Nanobody variants against 7,8-dihydroneopterin aldolase: interface notes

Target, 7,8-dihydroneopterin aldolase from Actinomycetota: MSGVADRIALTGLRARGFHGVFPEERRDGQDFVTDVVVHLDVAPAAATDDLSLTVNYAEVAGAVLEVVTGEPVDLIETVAERIARSVLDSQPVAAAVDVTVHKPGAPIEADFADVAVTVSRSRP
Binder, starting nanobody: QVQLVESGGGLVQAGGSLRLSCAASGRTDIIFPTGWFRQAPGKEREFVAAIGSYLGSAYYADSVKGRFTISRDNAKNTVYLQMNSLKPEDTAVYYCAATGLGVSLRFPEDAAYWGQGTQVTVSS

Predicted starting complex, target first:
């Protein structure tokens, strides 16, 4: 559990990917939507108005896009895990991250709005 | 606004290796998702490998996994394809391709920029 109370959120980042176990998912693709919540202490950045002391939103968005549009994997758990690790590796001010990956087009023969996974990771 | 130039093709015996280069010029202040496609005589252009912009993560067609490695040198604005354990079926014209941020480079229609191609011939 992180000792920080502040958070920065990147919400609703949509990109097309080919993740999934079914051939039609690997062939046709579908939209994935990602939410990232980074846990940090924003006070140092706010006190000095210093971009280097906070999360670089563009880098986080780039990492999300690269994972979602990259090598297909079977599970959205894997997608979320890779995004979480990428954020912690690239954003030194981050104490922890929550990554939610939504797969609203999941090929389930049922009437539903969404399928999503959330992973929470902190520095070891 | 981006020009891609391939080099490194040639004739090689089966089991041998080649390294292809794709040098980017023009607007090189943005690093685009970049990869390789190939086209054998009488066949359609097919995906080989791609490397992402932000993380530099790589992914490969199943037919080349374990034998080919894609990498990037940002200082030279160059993407490489190291091709090991070459087989006669790897014989093709190899094309460098690049696409927009947030786009999967998986099918020929995904590419925004193409190189001219470099011939690779693998003899038995």
């Amino acid at each position: 559990m992180s000792g920080v109370a502040d958070r920065i959120a990147l919400t609703g980042l949509r990109a097309r990917g080919f993740h999934g176990v079914f051939p039609e998912e690997r062939r046709d693709g579908q939209d994935f939507v990602t939410d990232v919540v980074v846990h940090l202490d924003v006070a140092p950045a706010a006190a000095t108005d210093d971009l280097s002391l906070t999360v670089n939103y563009a880098e986080v968005a780039g990492a999300v896009l690269e994972v979602v549009t990259g090598e297909p994997v079977d599970l959205i758990e894997t997608v979320a895990e890779r995004i979480a690790r990428s954020v912690l590796d690239s954003q030194p001010v981050a104490a922890a991250v929550d990554v939610t990956v939504h797969k609203p087009g999941a090929p389930i023969e049922a009437d539903f709005a969404d399928v999503a996974v959330t992973v929470s990771r902190s520095r070891p | 606004q981006v020009q891609l130039v391939e080099s490194g093709g040639g004739l090689v015996q089966a089991g041998g290796s080649l390294r292809l280069s794709c040098a980017a010029s023009g607007r090189t202040d943005i690093i685009f998702p970049t990869g390789w496609f190939r086209q054998a005589p009488g066949k359609e252009r097919e995906f080989v490998a791609a490397i992402g912009s932000y993380l530099g993560s790589a992914y490969y067609a199943d037919s080349v996994k374990g034998r080919f490695t894609i990498s990037r040198d940002n200082a030279k604005n160059t993407v490489y394809l190291q091709m090991n354990s070459l087989k006669p079926e790897d014989t093709a014209v190899y094309y460098c391709a690049a696409t927009g941020l947030g786009v999967s480079l998986r099918f020929p229609e995904d590419a925004a920029y193409w190189g001219q191609g470099t011939q690779v011939t693998v003899s038995s």

The target is an enzyme of folate biosynthesis. All structures and outcomes here were computed by a model that judges interfaces; none was measured. Numbering runs sequentially along each chain.

The site combined a helical stretch of the target around G62, A63, L65, E66 and T69 with loop residues F18, G70, E71 and P72. In the starting pose, binder CDR2 lay along E66: S53, Y54, L55, G56 and S57 all made backbone hydrogen bonds to it. L55 also packed against A63, E66 and S86, and Y59 against G70 and E71. Framework K65 formed a salt bridge with E71. In CDR3, S104, R106 and F107 met F18. This design was the first template.

Variant 1: G102F. G102, in binder CDR3, had only slight contact with target L65 and T69. Predicted binding was greatly reduced, and the model found no dependable pose, so the template stayed. Phenylalanine is far bulkier than glycine and may have crowded this spot.

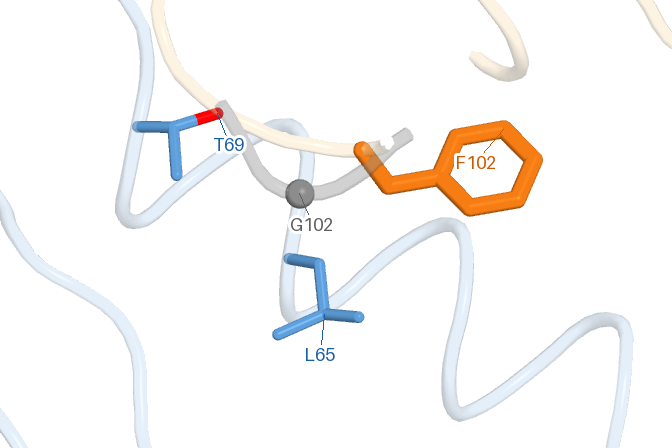
Close-up of G102F, with the old side chain in gray, the new one in orange and target residues L65 and T69 in blue. Throughout, dashed lines are the polar contacts of just the one model drawn; the text follows the consensus of the predictions, so the two can differ.

Variant 2: Y54F + L55P. Both CDR2 residues made backbone hydrogen bonds to target E66; Y54 packed on G62, and L55 on A63, E66 and S86. The pair scored far below the template, which was kept, and its placement was too uncertain to read contacts from. Proline lacks the backbone hydrogen that other residues carry, so L55P may have disturbed the bonding to E66, though the pair was not separated.

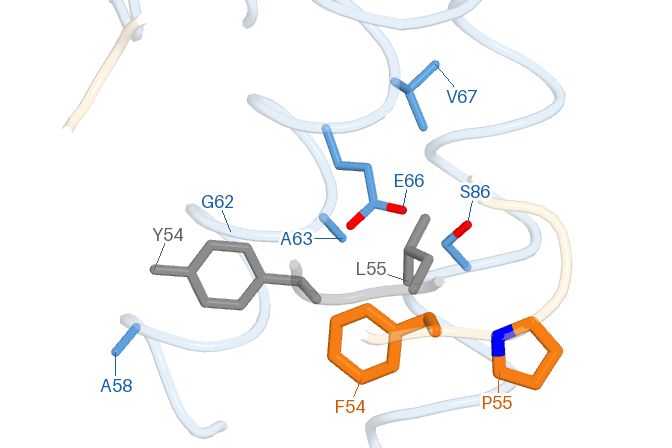
Close-up of Y54F and L55P laid onto the earlier design's pose, with target residues including G62, A63, E66 and S86.

Variant 3: Y59T + S104D. Y59 in CDR2 packed on target G70 and E71. S104 in CDR3 packed on F18 and T69, and its side chain bonded to the backbone of R16 and T69. The predicted effect was strongly negative, with no trustworthy pose, and the template was unchanged. Threonine has no aromatic ring to lay against G70 and E71, which may have contributed; the share of each substitution is unknown.

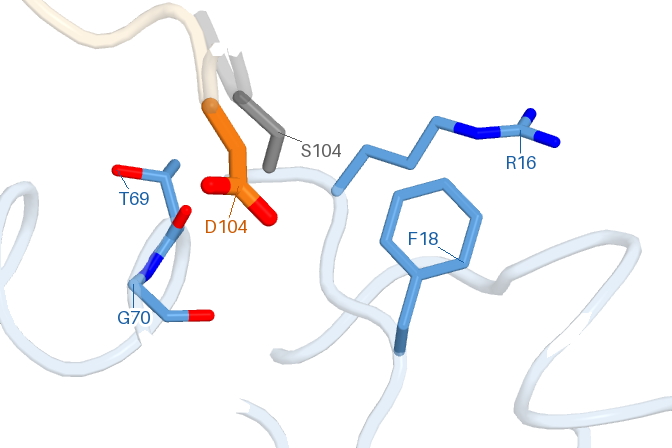
Close-up of S104D laid onto the earlier design's pose, with target residues R16, F18, T69 and G70.

Variant 4: S57R. S57, in CDR2, held target E66 through both a backbone and a side-chain hydrogen bond. Predicted binding was essentially unchanged, and the template was retained. R57 kept the backbone bond and packed on E66, but its positive charge also sat close to target R82. Attraction to E66 may have been offset by repulsion from R82.

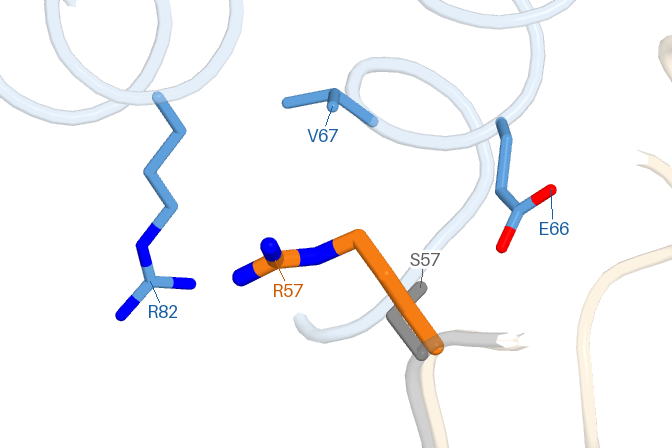
Close-up of S57R, with target residues E66, V67 and R82.

Variant 5: S53T + S104Y. S53 in CDR2 contributed a backbone hydrogen bond to target E66, while S104 in CDR3 packed on F18 and T69 and bonded to the backbone of R16 and T69. The double variant scored far below the template, which stood, and the interface could not be placed with confidence. Tyrosine is much larger than serine and may not have fitted at 104, but S53T was not tested alone.

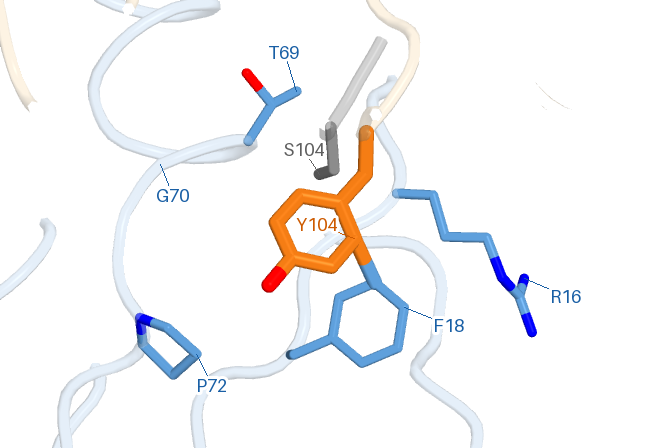
Close-up of S104Y, with target residues R16, F18, T69, G70 and P72.

Variant 6: L55I + Y59P. L55 packed on target A63, E66 and S86 and made a backbone bond to E66; Y59 packed on G70 and E71. Predicted binding was again greatly reduced, no reliable pose emerged, and the template carried on. L55I is a mild change in size and polarity, whereas Y59P removes an aromatic ring, so the latter is the likelier cause, without proof.

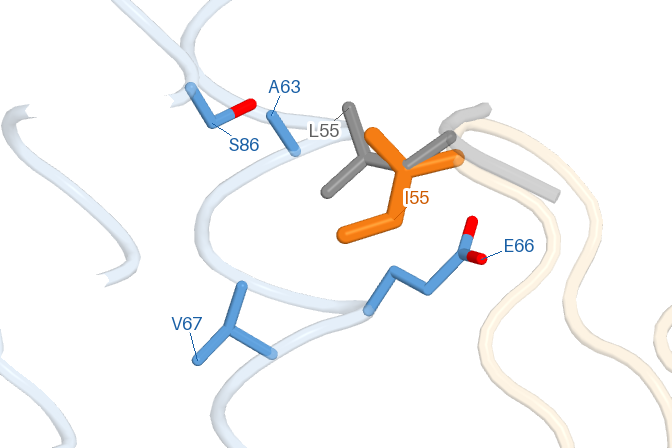
Close-up of L55I, with target residues A63, E66, V67 and S86.

Variant 7: L55R + Y59W. These were the same two CDR2 positions, with L55 against target A63, E66 and S86, and Y59 against G70 and E71. The predicted effect was positive, and this variant became the template. R55 kept only the backbone bond to E66, while W59 packed on G70 and E71 as tyrosine had. Elsewhere, P33 now packed on T69, and Y54 on A63 and E66; the S53 backbone bond to E66 and the S104 side-chain bond to the R16 backbone were lost. Tryptophan's larger aromatic surface may have helped, but the pair cannot be divided.

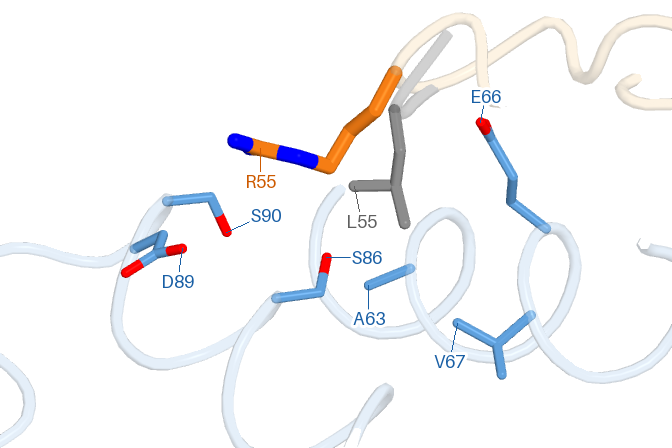
Close-up of L55R, with target residues A63, E66, V67, S86, D89 and S90.

Variant 8: G56N + S104E. G56 in CDR2 made a backbone hydrogen bond to target E66. S104 packed on F18 and T69, shared a backbone-to-backbone bond with R16, and bonded through its side chain to the T69 backbone. The pair scored far below the template, which was kept; no pose was firm enough to interpret. Glutamate would bring a charge beside hydrophobic F18, a possible cost, although G56N may also have mattered.

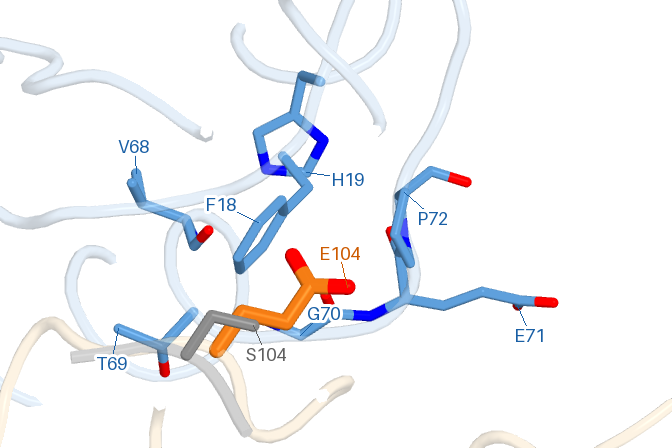
Close-up of S104E laid onto the earlier design's pose, with target residues including F18, T69, G70 and E71.

Variant 9: W59Y + F107H. W59 packed on target G70 and E71, and F107, in CDR3, on F18 and R27. Predicted binding was sharply reduced, without a settled pose, and the template remained. Histidine is more polar than phenylalanine and may suit F18 less well, but the return to tyrosine at 59 came in the same step.

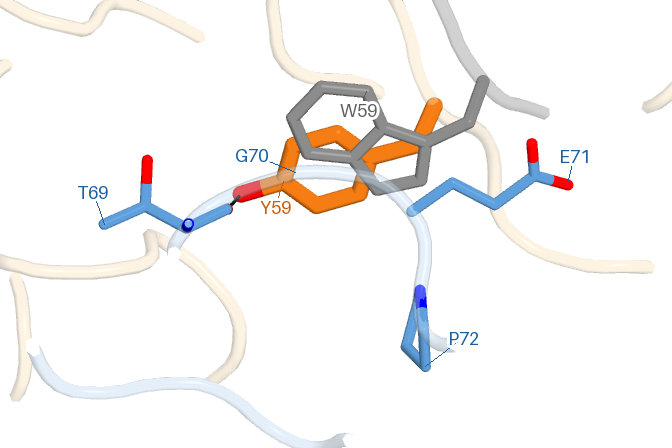
Close-up of W59Y, with target residues T69, G70, E71 and P72.

Variant 10: P33R. P33, in CDR1, packed on target T69. Predicted binding was improved, and R33 entered the template. Its side chain bonded to the E66 backbone and to T69. F32 now packed on L65 and E66, and R55 on A63, while Y54 lost its packing on A63 and E66 and its bond to S90. As the only substitution, P33R accounts for the gain, probably because arginine offers polar groups that proline lacks.

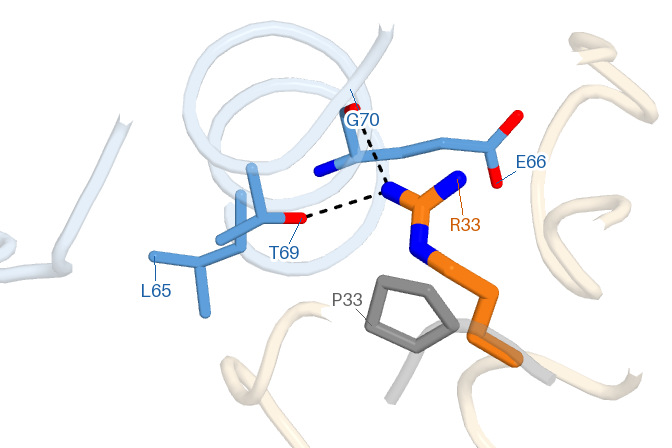
Close-up of P33R, with target residues L65, E66, T69 and G70.

Variant 11: S57M. S57 still bonded to target E66 through backbone and side chain, and also packed on it. The variant scored level with the template, which was not replaced. M57 kept the backbone bond and packed on E66 and V67. Added hydrophobic contact may have made up for the lost side-chain bond.

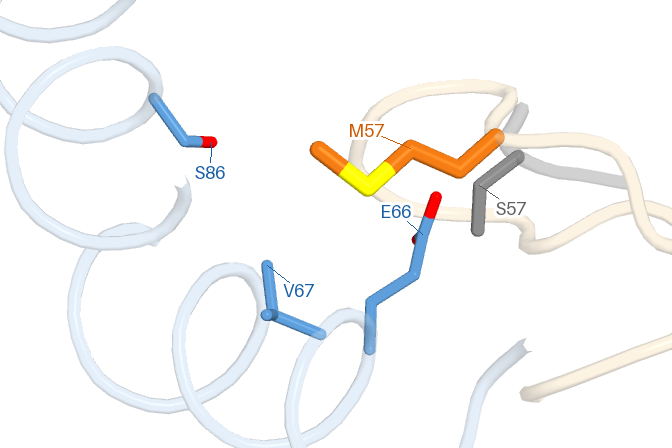
Close-up of S57M, with target residues E66, V67 and S86.

Variant 12: R33Y. R33 bonded through its side chain to the target's E66 backbone and to T69. Predicted binding was reduced, and the template kept its arginine. Y33 bonded to the backbone of E66 and G70 and packed on T69; R106 gained a bond to the R26 backbone, and S57 lost its packing on E66. Tyrosine found partners of its own, so the contacts explain the drop only partly; the missing hydrogen bond to T69 may be one factor.

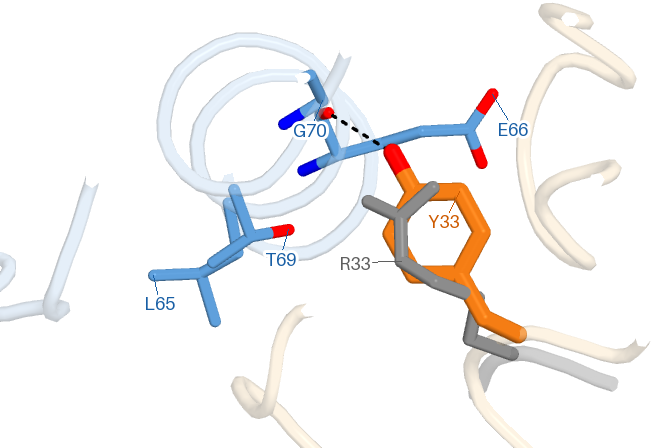
Close-up of R33Y, with target residues L65, E66, T69 and G70.

Variant 13: G52K + Y54H. G52, in CDR2, just grazed target E66. Y54 packed on E59 and G62 and made a backbone bond to E66. The predicted effect was strongly negative, the pose was unresolved, and the template held. Lysine's charge should be compatible with E66, so charge alone does not explain the result; histidine's smaller, more polar ring may pack less well, but neither change was isolated.

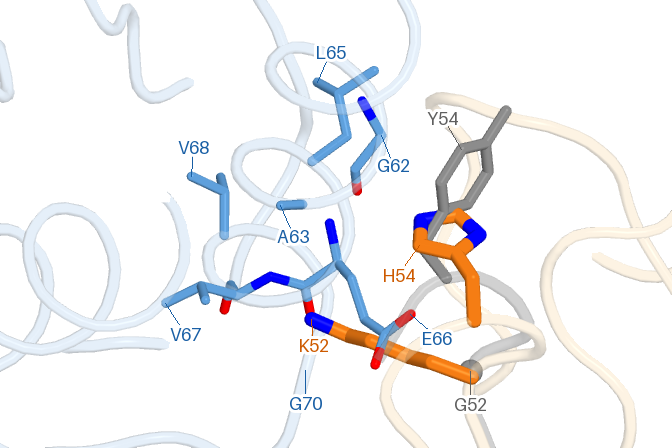
Close-up of G52K and Y54H laid onto the earlier design's pose, with target residues including G62, A63, E66 and V67.

Variant 14: R33N. R33 again linked the target's E66 backbone and T69. The variant scored below the template, which was retained. N33 kept the bond to T69 but not the one to E66. S104 gained packing on F18, F107 on R27, and R106 a bond to the R26 backbone; R55 lost its packing on A63 and its bond to S86. Asparagine is shorter than arginine and perhaps could not serve both partners.

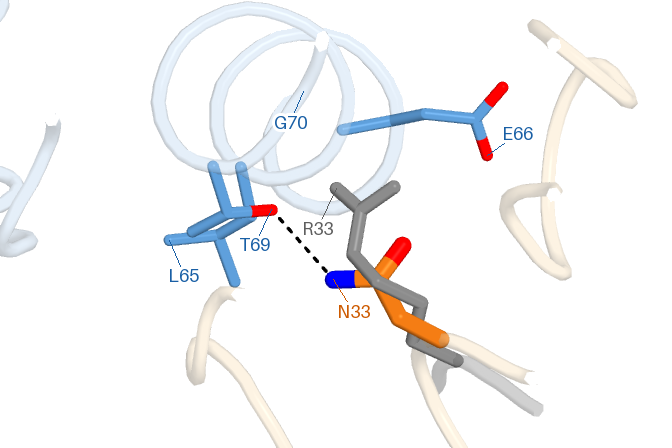
Close-up of R33N, with target residues L65, E66, T69 and G70.

Variant 15: R55L + S57F. R55 packed on target A63, E66 and S90, with a backbone bond to E66 and a side-chain bond to S86. S57 bonded to E66 through backbone and side chain and packed on it. Predicted binding was improved, and both substitutions entered the template. L55 packed on A63, E66 and S86, F57 packed on V67, and both kept their backbone bonds to E66; S104 lost its bond to the T69 backbone. More hydrophobic surface against A63 and V67 may account for the gain, which belongs to the pair.

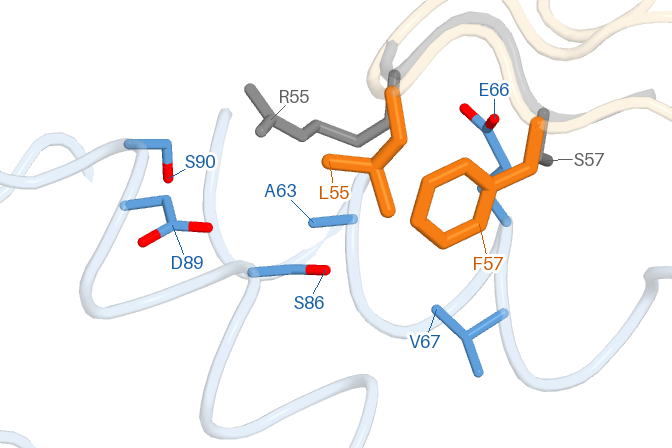
Close-up of R55L and S57F, with target residues A63, E66, V67, S86, D89 and S90.

Variant 16: R33G + Y54T. R33 bonded through its side chain to the backbone of target E66 and T69 and to the T69 side chain; Y54 packed on E59 and G62, with a backbone bond to E66. The pair scored far below the template, which stayed in place. G33 had no lasting target contact, and T54 kept G62 and the backbone bond but not E59. S104 regained a bond to the T69 backbone, while W59 lost P72. Losing arginine's polar groups and tyrosine's ring together is a plausible cause.

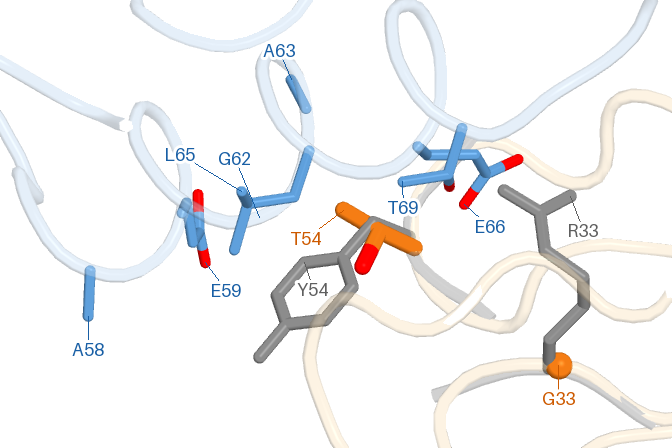
Close-up of R33G and Y54T, with target residues including E59, G62, E66 and T69.

The best design overall was therefore the template set by variant 15. It differs from the start by P33R, S57F and Y59W, with L55 restored, and its predicted binding was far better than the starting design's.

Final design: QVQLVESGGGLVQAGGSLRLSCAASGRTDIIFRTGWFRQAPGKEREFVAAIGSYLGFAWYADSVKGRFTISRDNAKNTVYLQMNSLKPEDTAVYYCAATGLGVSLRFPEDAAYWGQGTQVTVSS

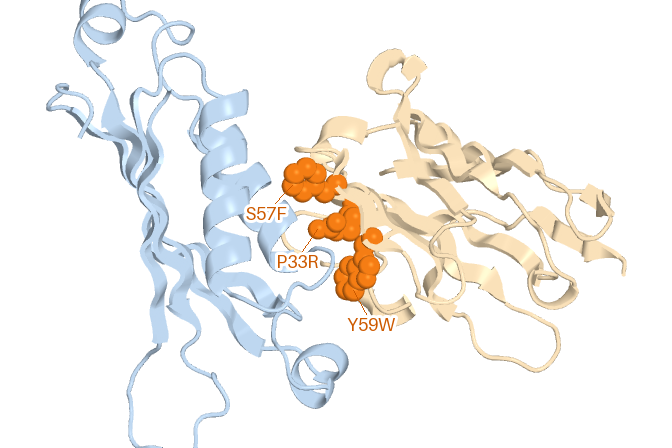
The whole final complex, with the target in pale blue, the binder in pale orange and the side chains that differ from the start as orange spheres.

What this target wants from a binder, as far as the predictions favor anything, is a CDR2 that runs along E66 with its backbone bonds intact, flanked by a few well-chosen side chains. Position 33 gives the clearest lesson: arginine, bonding to both E66 and T69, was favored over proline, tyrosine and asparagine, each in a single-substitution comparison.

At 59, a large aromatic is favored for packing on G70 and E71. Tryptophan arrived in an improved pair, and threonine and proline only in failed ones. At 55, leucine suits A63, E66 and S86, though arginine also appeared in an improved pair; proline is best avoided. Position 57 is tolerant: serine, arginine and methionine scored alike, and phenylalanine, packing on V67, came with a gain shared with R55L.

Y54 is worth keeping, since phenylalanine, histidine and threonine all appeared in pairs that fell far. The same caution covers S104, where aspartate, glutamate and tyrosine fared no better, and F107, which packs on F18. G102 should stay small, as phenylalanine failed there alone. G52 and G56 were changed only within failed pairs, so their own roles remain open. The K65 salt bridge with E71 persisted in the final design but was never tested.